A review of nanobody substitutions against an Aquimarina DUF4440 protein

The target is a DUF4440 domain-containing protein from Aquimarina, and the sequence used may be a single domain of it. The site is a surface of β-strands and their neighbouring loops, and the binder is a nanobody (VHH). All structures and outcomes here are computed, so even the plausible effects on binding are unmeasured predictions.

Target sequence: MNAVDTIKELDHNWVQNYFNTDQKAFASYLHDDFTYTSNDYVFQKKEYLKHVALGKISVSAFDEEDIEITDFGYTALCKARVKNNTSKSDSQHKEFTLVWHFSGDEWKAIALYDNE

Starting nanobody: EVQLQASGGGFVQPGGSLRLSCAASGATFSNYLMGWFRQAPGKEREFVSAILTIGEVRHYYADSVKGRFTISRDNSKNTVYLQMNSLRAEDTATYYCAWLNLNPGEPAYLYWGQGTQVTVSS

The predicted pose of the binder on its target:
Amino acid sequence: MNAVDTIKELDHNWVQNYFNTDQKAFASYLHDDFTYTSNDYVFQKKEYLKHVALGKISVSAFDEEDIEITDFGYTALCKARVKNNTSKSDSQHKEFTLVWHFSGDEWKAIALYDNE
Amino acid sequence: EVQLQASGGGFVQPGGSLRLSCAASGATFSNYLMGWFRQAPGKEREFVSAILTIGEVRHYYADSVKGRFTISRDNSKNTVYLQMNSLRAEDTATYYCAWLNLNPGEPAYLYWGQGTQVTVSS
């Protein structure tokens, strides 16, 4: 399985853990140095996970056709464009940038940029 | 606006060396991902090397170039380098650099430079 297919599988499984409310499995995909950036927040891993668990930050599902992956070998950039289900403006789409990093034995998400 | 200028390509005999440079204007060299890619005529673009800076600095290489190529940086010049030693005919390609800002709280946009040609021939 090439790197692109591996990252697509990781993306889907990570999102699935969120929707299944398996917070331990969801957190296990995140690198210890993980950072979250949005228009409103910049969080390290622990605070991001707290906000997700409290329903203050959501994780959006996306289709494979809406994903663009750039493979940097042991790091992969995943850009996703999703329909904004909770838009408070005229915006019709929300873009995410997720950075996956291979840390010697498995891939972990190291950064998420949640652009609105 | 970030702009990337790749340079340092040229003609070299097998066994020779070249040093590629990717100068990034308008960039902040704090947390970033920079990669080198190459594409030979009739082939898909392939990963060559990358530098990742989030806390620690990490260097990555495709198996085909490990031990021969070295990626490095000079933050005072906003430039990343690819030192290519022991060049082979199969290294002939157009080489491209790509840059991604990874500073928390800043937008993450991927930028691509223009290619620089490397030709390894007798």
């Amino acid at each position: 399985m090439n790197a692109v297919d591996t990252i697509k599988e990781l993306d889907h499984n990570w999102v699935q853990n969120y929707f299944n409310t398996d917070q331990k499995a969801f957190a296990s995909y995140l690198h210890d140095d993980f950072t979250y950036t949005s228009n409103d927040y910049v969080f390290q891993k622990k605070e991001y996970l707290k906000h997700v668990a409290l329903g203050k930050i959501s994780v959006s599902a996306f289709d494979e056709e809406d994903i663009e992956i750039t493979d940097f070998g042991y790091t992969a950039l995943c850009k996703a464009r999703v329909k904004n289900n909770t838009s408070k403006s005229d915006s019709q789409h929300k873009e995410f940038t997720l950075v996956w990093h291979f840390s010697g034995d498995e891939w972990k998400a190291i950064a998420l940029y949640d652009n609105e | 606006e970030v702009q990337l200028q790749a340079s340092g390509g040229g003609f070299v005999q097998p066994g020779g060396s070249l040093r590629l440079s990717c100068a990034a204007s308008g960039a902040t060299f704090s947390n970033y991902l920079m990669g080198w890619f190459r594409q030979a005529p009739g082939k898909e673009r392939e990963f060559v090397s990358a530098i990742l800076t989030i806390g620690e600095v990490r260097h990555y290489y495709a198996d085909s170039v490990k031990g021969r190529f070295t990626i490095s940086r000079d933050n005072s010049k906003n430039t990343v380098y690819l030192q290519m030693n022991s060049l082979r005919a199969e290294d002939t390609a157009t080489y491209y650099c790509a840059w991604l800002n990874l500073n928390p709280g800043e937008p993450a946009y991927l930028y691509w430079g223009q290619g620089t040609q490397v030709t390894v021939s007798s």

Numbering runs sequentially along each chain and follows no antibody scheme. Each step makes one substitution in the nanobody and is compared with the reference, the best design up to that point.

The first step is Leu110→Phe in CDR3, where the leucine rests against the target's Thr70, Phe72 and Leu77. The design ranks about the same. Phenylalanine touches the same residues, so this largely hydrophobic patch appears to accept a ring without rewarding it.

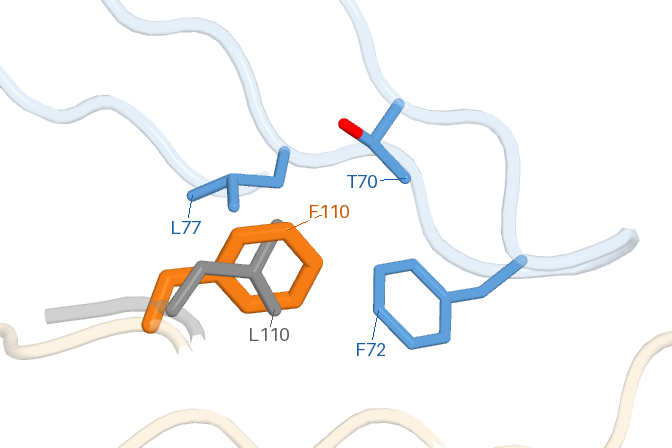
Leu110→Phe beside the target's Thr70, Phe72 and Leu77, with the old side chain in gray, the new one in orange and target residues in blue. Dashes in these pictures mark polar contacts in a single prediction; the text follows the consensus of the predictions, so the two can differ.

Leu52→Met changes a CDR2 residue that only grazes the target's Thr75 and His101. Predicted affinity holds steady. The flexible methionine lies against both and reaches the target's Ile110, but extra contact alone does not seem to be enough here.

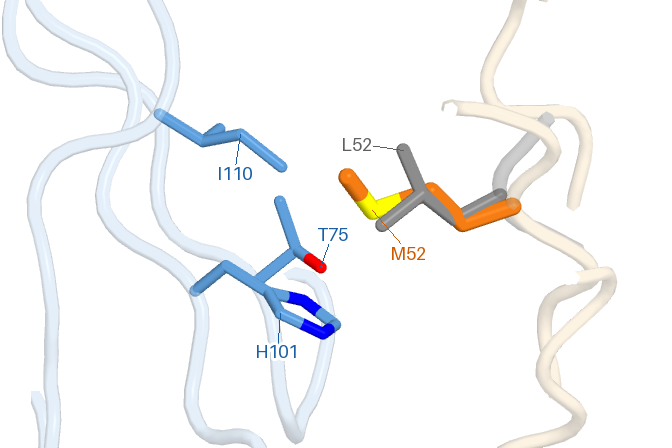
Leu52→Met with the target's Thr75, His101 and Ile110.

Leu52→Ile moves the branch of the same loosely engaged side chain closer to the backbone. Again the ranking is level. Isoleucine settles against the target's His101, and one aliphatic shape is apparently as good as another.

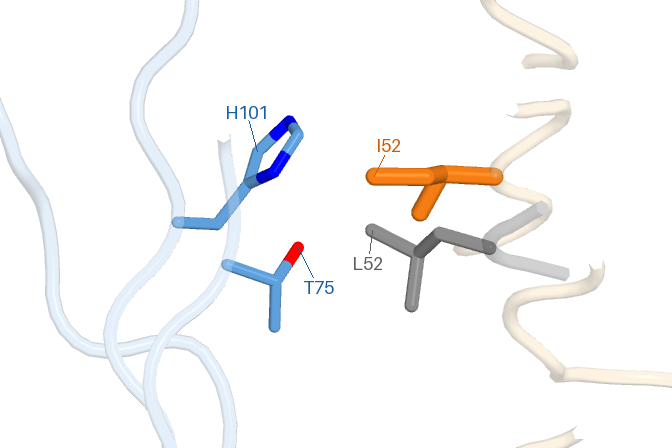
Leu52→Ile with the target's Thr75 and His101.

Pro104→Val replaces a CDR3 proline that sits against the target's Val42. The variant ranks worse and has no reliable modelled pose. Valine is similar in size and also nonpolar, so what is missing may be the proline ring's restraint on the loop backbone.

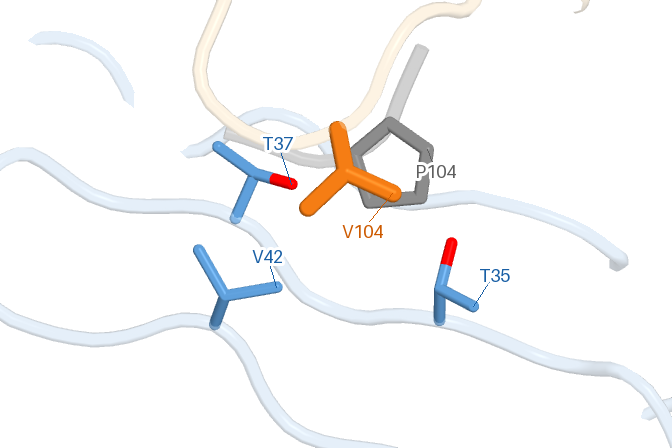
Pro104→Val overlaid on the reference pose, with the target's Thr35, Thr37 and Val42.

In CDR2, Arg58→Thr shortens a side chain that brushes the target's His31 and His101. The two designs are comparable by the score. Threonine makes no lasting contact, which suggests that the arginine contributes little.

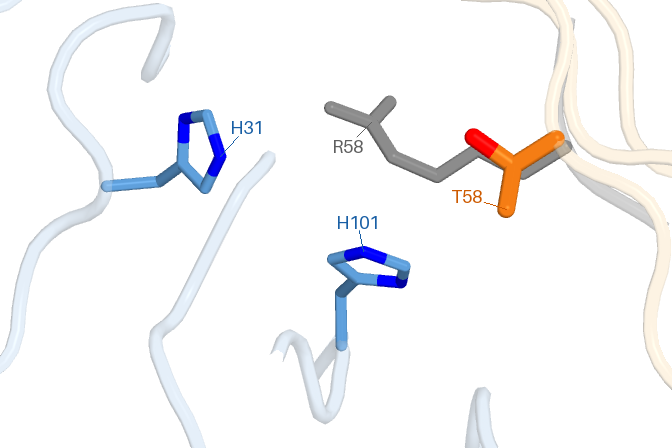
Arg58→Thr with the target's His31 and His101.

Leu110→Trp puts the largest side chain where leucine meets the target's Thr70, Phe72 and Leu77. Predicted affinity falls, and the complex cannot be modelled with confidence. Since phenylalanine is tolerated, the double ring probably exceeds the available space.

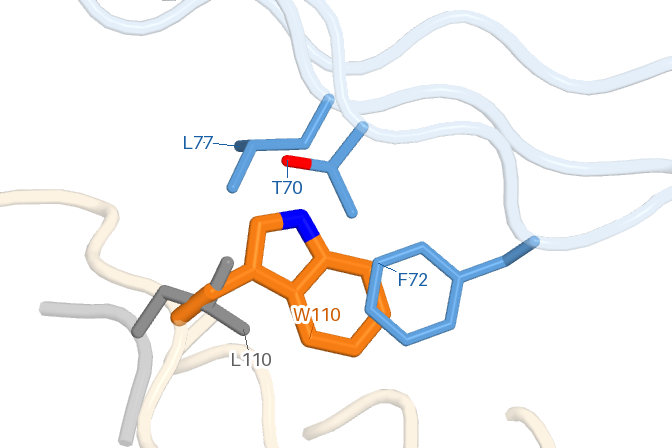
Leu110→Trp overlaid on the reference pose, with the target's Thr70, Phe72 and Leu77.

Gly35→Met adds a side chain at a CDR1 position in faint contact with the target's Phe72. This design ranks lower, and its placement is uncertain. Glycine may be leaving room that the target's ring needs.

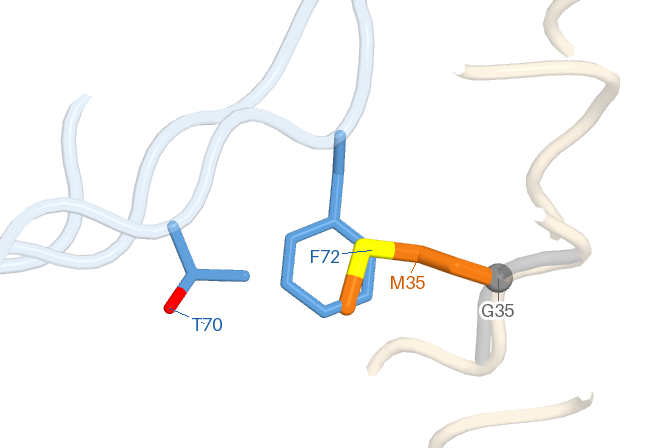
Gly35→Met overlaid on the reference pose, with the target's Thr70 and Phe72.

Leu52→Phe brings an aromatic residue to the CDR2 position that skims the target's Thr75 and His101. It ranks better and becomes the reference. The ring lies against the target's His101 and Ile110, while the nanobody's Leu102 shifts its packing from Tyr113 to Val99 of the target. Methionine reaches His101 and Ile110 too, without benefit, so the advantage may come from a flat, rigid face that suits the histidine ring.

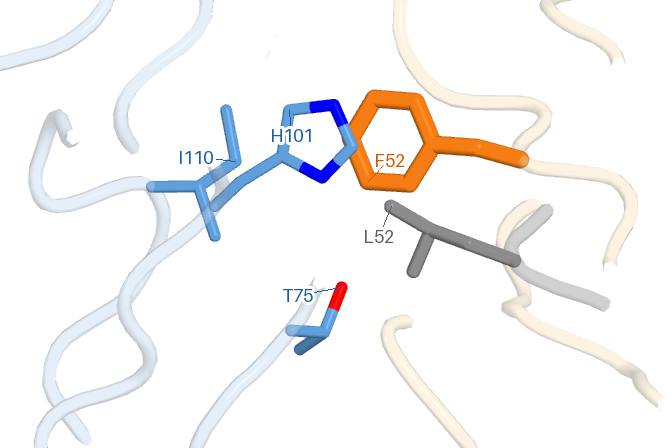
Leu52→Phe with the target's Thr75, His101 and Ile110.

Glu106→Gln removes a charge from a CDR3 residue lightly touching the target's Thr37 and Tyr113. The ranking is essentially unchanged. Glutamine keeps only a glancing contact with Tyr113, and the charge seems unimportant in this design.

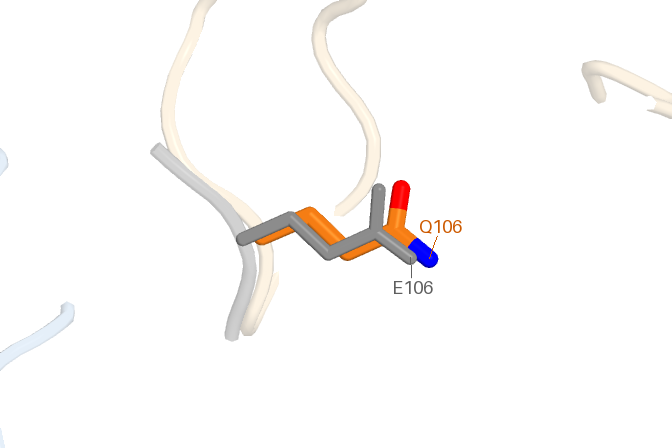
Glu106→Gln, with no target residue close enough to be drawn.

Gly35→Arg places a long, charged side chain where glycine just meets the target's Phe72. The result is far inferior by the score, with no dependable pose. As with methionine, crowding is a likely cause, and burying a charge next to a hydrophobic ring could add to the cost.

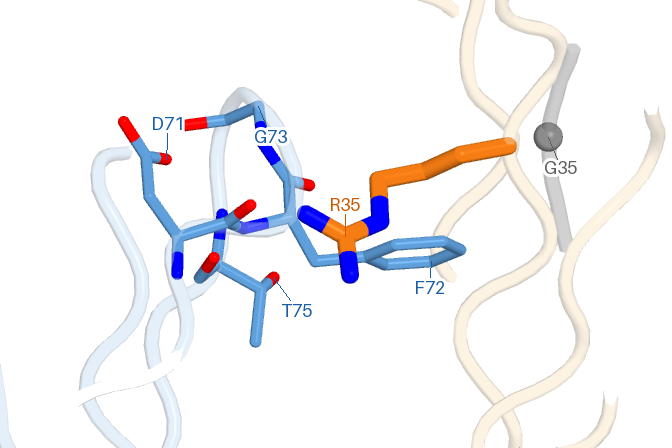
Gly35→Arg overlaid on the reference pose, with the target's Asp71, Phe72, Gly73 and Thr75.

Asn101→Tyr enlarges a CDR3 residue that has marginal contact with the target's Tyr113. The variant ranks worse. Tyrosine finds no consistent partner; elsewhere, the nanobody's Leu100 gains contact with the target's Phe72 and its Ile54 loses the target's Ile110. The loops may be shifting, but these contacts do not clearly explain the decline.

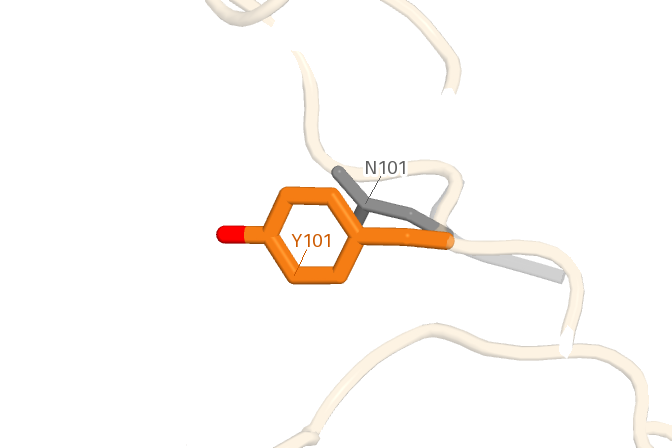
Asn101→Tyr, with no target residue close enough to be drawn.

Leu102→Pro alters a CDR3 residue whose side chain meets the target's Val99 and whose backbone hydrogen-bonds to the target's Tyr113. Predicted affinity falls, and no convincing pose emerges. Proline lacks an amide hydrogen and restricts the backbone, so it plausibly disrupts that bond as well as giving up leucine's reach.

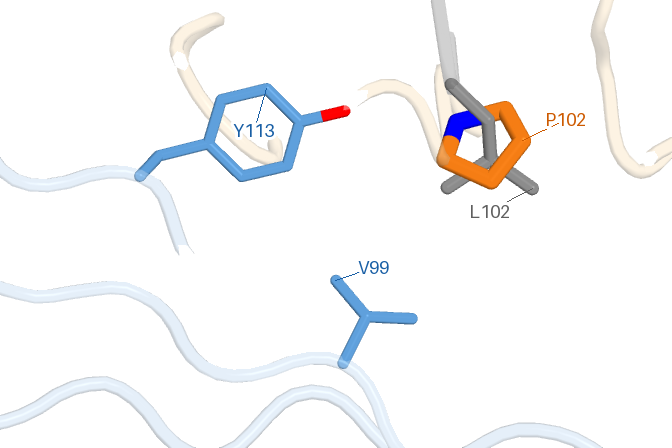
Leu102→Pro overlaid on the reference pose, with the target's Val99 and Tyr113.

Pro107→Lys changes a CDR3 proline that has no persistent contact with the target. The design ranks higher and takes over as the reference, now carrying Phe52 and Lys107. Lysine forms a salt bridge with Glu116, the last residue of the target sequence, while the nanobody's Ala98 loses contact with the target's Phe72. The new charge pair is the likely source of the gain, though a freer backbone may also help.

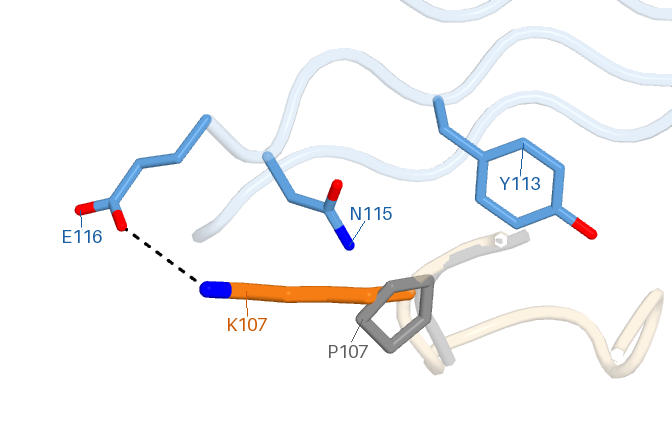
Pro107→Lys with the target's Tyr113, Asn115 and Glu116.

Pro104→Ser puts a small polar residue in place of the proline, which now rests on the target's Thr35. It ranks far lower. Serine holds no stable contact, and new packing by the nanobody's Phe52 on the target's Thr75, and by Lys107 on the target's Asn115, does not compensate. Losing both the ring's restraint and its nonpolar surface could account for the large drop.

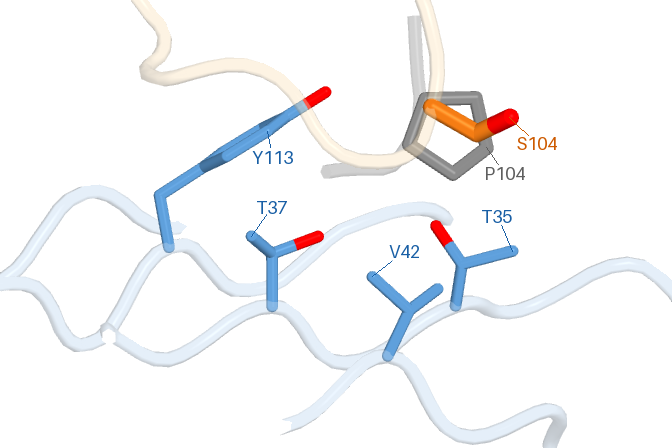
Pro104→Ser with the target's Thr35, Thr37, Val42 and Tyr113.

Leu33→Val trims a CDR1 side chain that presses on the target's Phe72 and Thr75. This design is far superior by the score, and Val33 joins Phe52 and Lys107 in the reference. Valine keeps both contacts, and the nanobody's Ala98 and Leu100 now close on Phe72 as its framework Phe47 loses touch with that ring. The shorter side chain probably lets Phe72 seat more snugly against the base of CDR3.

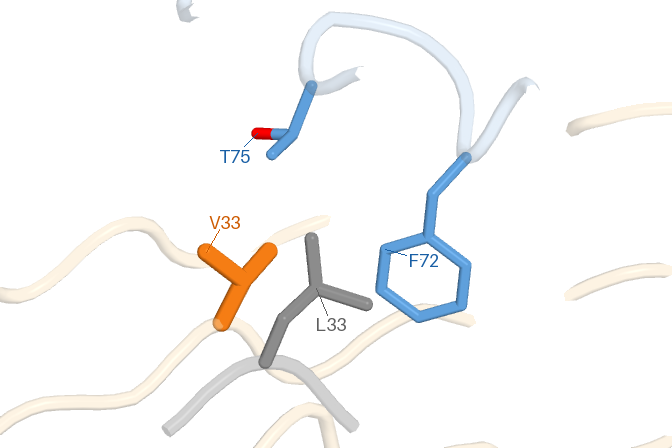
Leu33→Val with the target's Phe72 and Thr75.

Asn103→Ser shortens a CDR3 residue whose backbone hydrogen-bonds to the target's Tyr113. Predicted affinity stays about where it is. Serine only grazes Tyr113, so this particular bond appears dispensable.

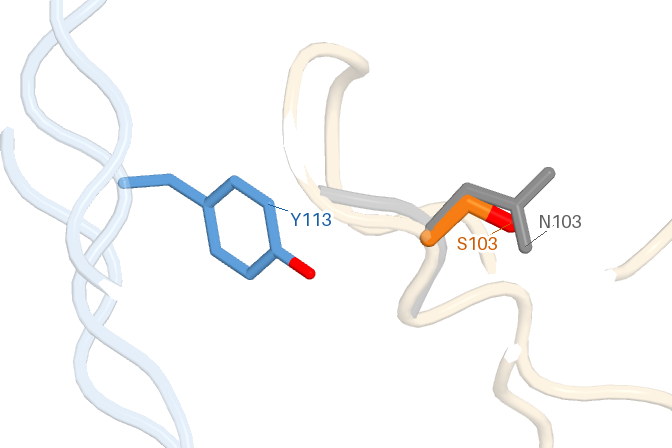
Asn103→Ser with the target's Tyr113.

Pro104→Arg swaps the proline on the target's Thr35 for a long, positively charged residue. The variant ranks far worse. Arginine reaches the target's Val42 and Gln44, but backbone hydrogen bonds disappear from the nanobody's Leu102 and Asn103 to the target's Tyr113, and from its Glu106 to the target's Asn115. Together with the valine and serine results, this suggests that proline holds CDR3 in a shape that fits the target.

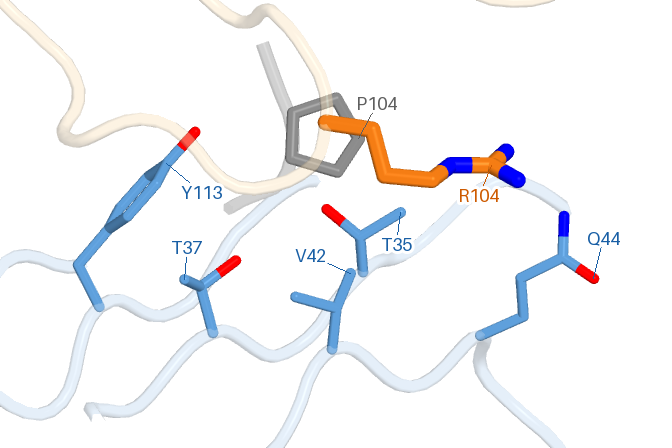
Pro104→Arg with the target's Thr35, Thr37, Val42, Gln44 and Tyr113.

Gly55→Tyr adds a large side chain at a CDR2 position that brushes the target's Asp33. It ranks on a par with the reference and is not kept. Tyrosine hydrogen-bonds to the target's His31 and His101 and lies against His31, Asp33 and Ile110. The nanobody's Arg58 and Tyr60 also gain bonds to the target's backbone at Ser103 and Phe102, respectively, while its Asn103 loses the bond to Tyr113. The contacts leave the flat result unexplained, although the cost of burying polar groups may offset them.

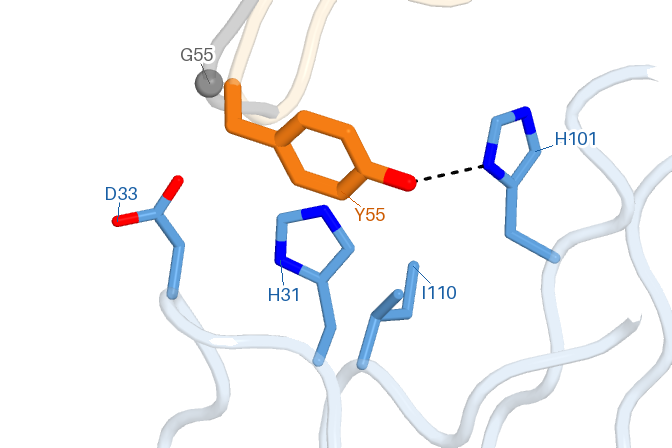
Gly55→Tyr with the target's His31, Asp33, His101 and Ile110.

The best design overall combines Leu33→Val, Leu52→Phe and Pro107→Lys. It ranks far better than the starting nanobody, and its interface is predicted with confidence.

Final nanobody: EVQLQASGGGFVQPGGSLRLSCAASGATFSNYVMGWFRQAPGKEREFVSAIFTIGEVRHYYADSVKGRFTISRDNSKNTVYLQMNSLRAEDTATYYCAWLNLNPGEKAYLYWGQGTQVTVSS

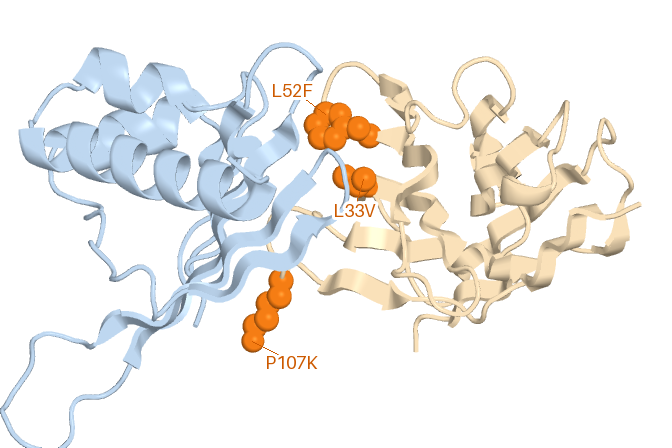
The whole final complex, with the target in pale blue, the nanobody in pale orange and the side chains that differ from the start as orange spheres.

The predictions favor a close hydrophobic fit around the target's Phe72, supplied by the nanobody's Val33, Phe37, Ala98, Leu100 and Leu110. They prefer valine to leucine at nanobody position 33, glycine at 35, and leucine or phenylalanine at 110. Near the target's His101 they favor an aromatic ring at position 52, alongside the framework Tyr60, which both touches that histidine and hydrogen-bonds to it.

In CDR3, they favor keeping Leu102 against the target's Val99 and Tyr113, and Pro104 against its Thr35, with the loop's backbone bonded to the target's Thr37, Tyr113 and Asn115. Lysine is preferred to proline at 107, although its salt bridge with the target's Glu116 is not among the final model's contacts and should be treated as tentative. The substitutions tried at nanobody positions 55, 58, 103 and 106 make little predicted difference, even when they add contacts. The predictions argue against long side chains at 35, tryptophan at 110, tyrosine at 101, proline at 102 and every tested replacement of Pro104.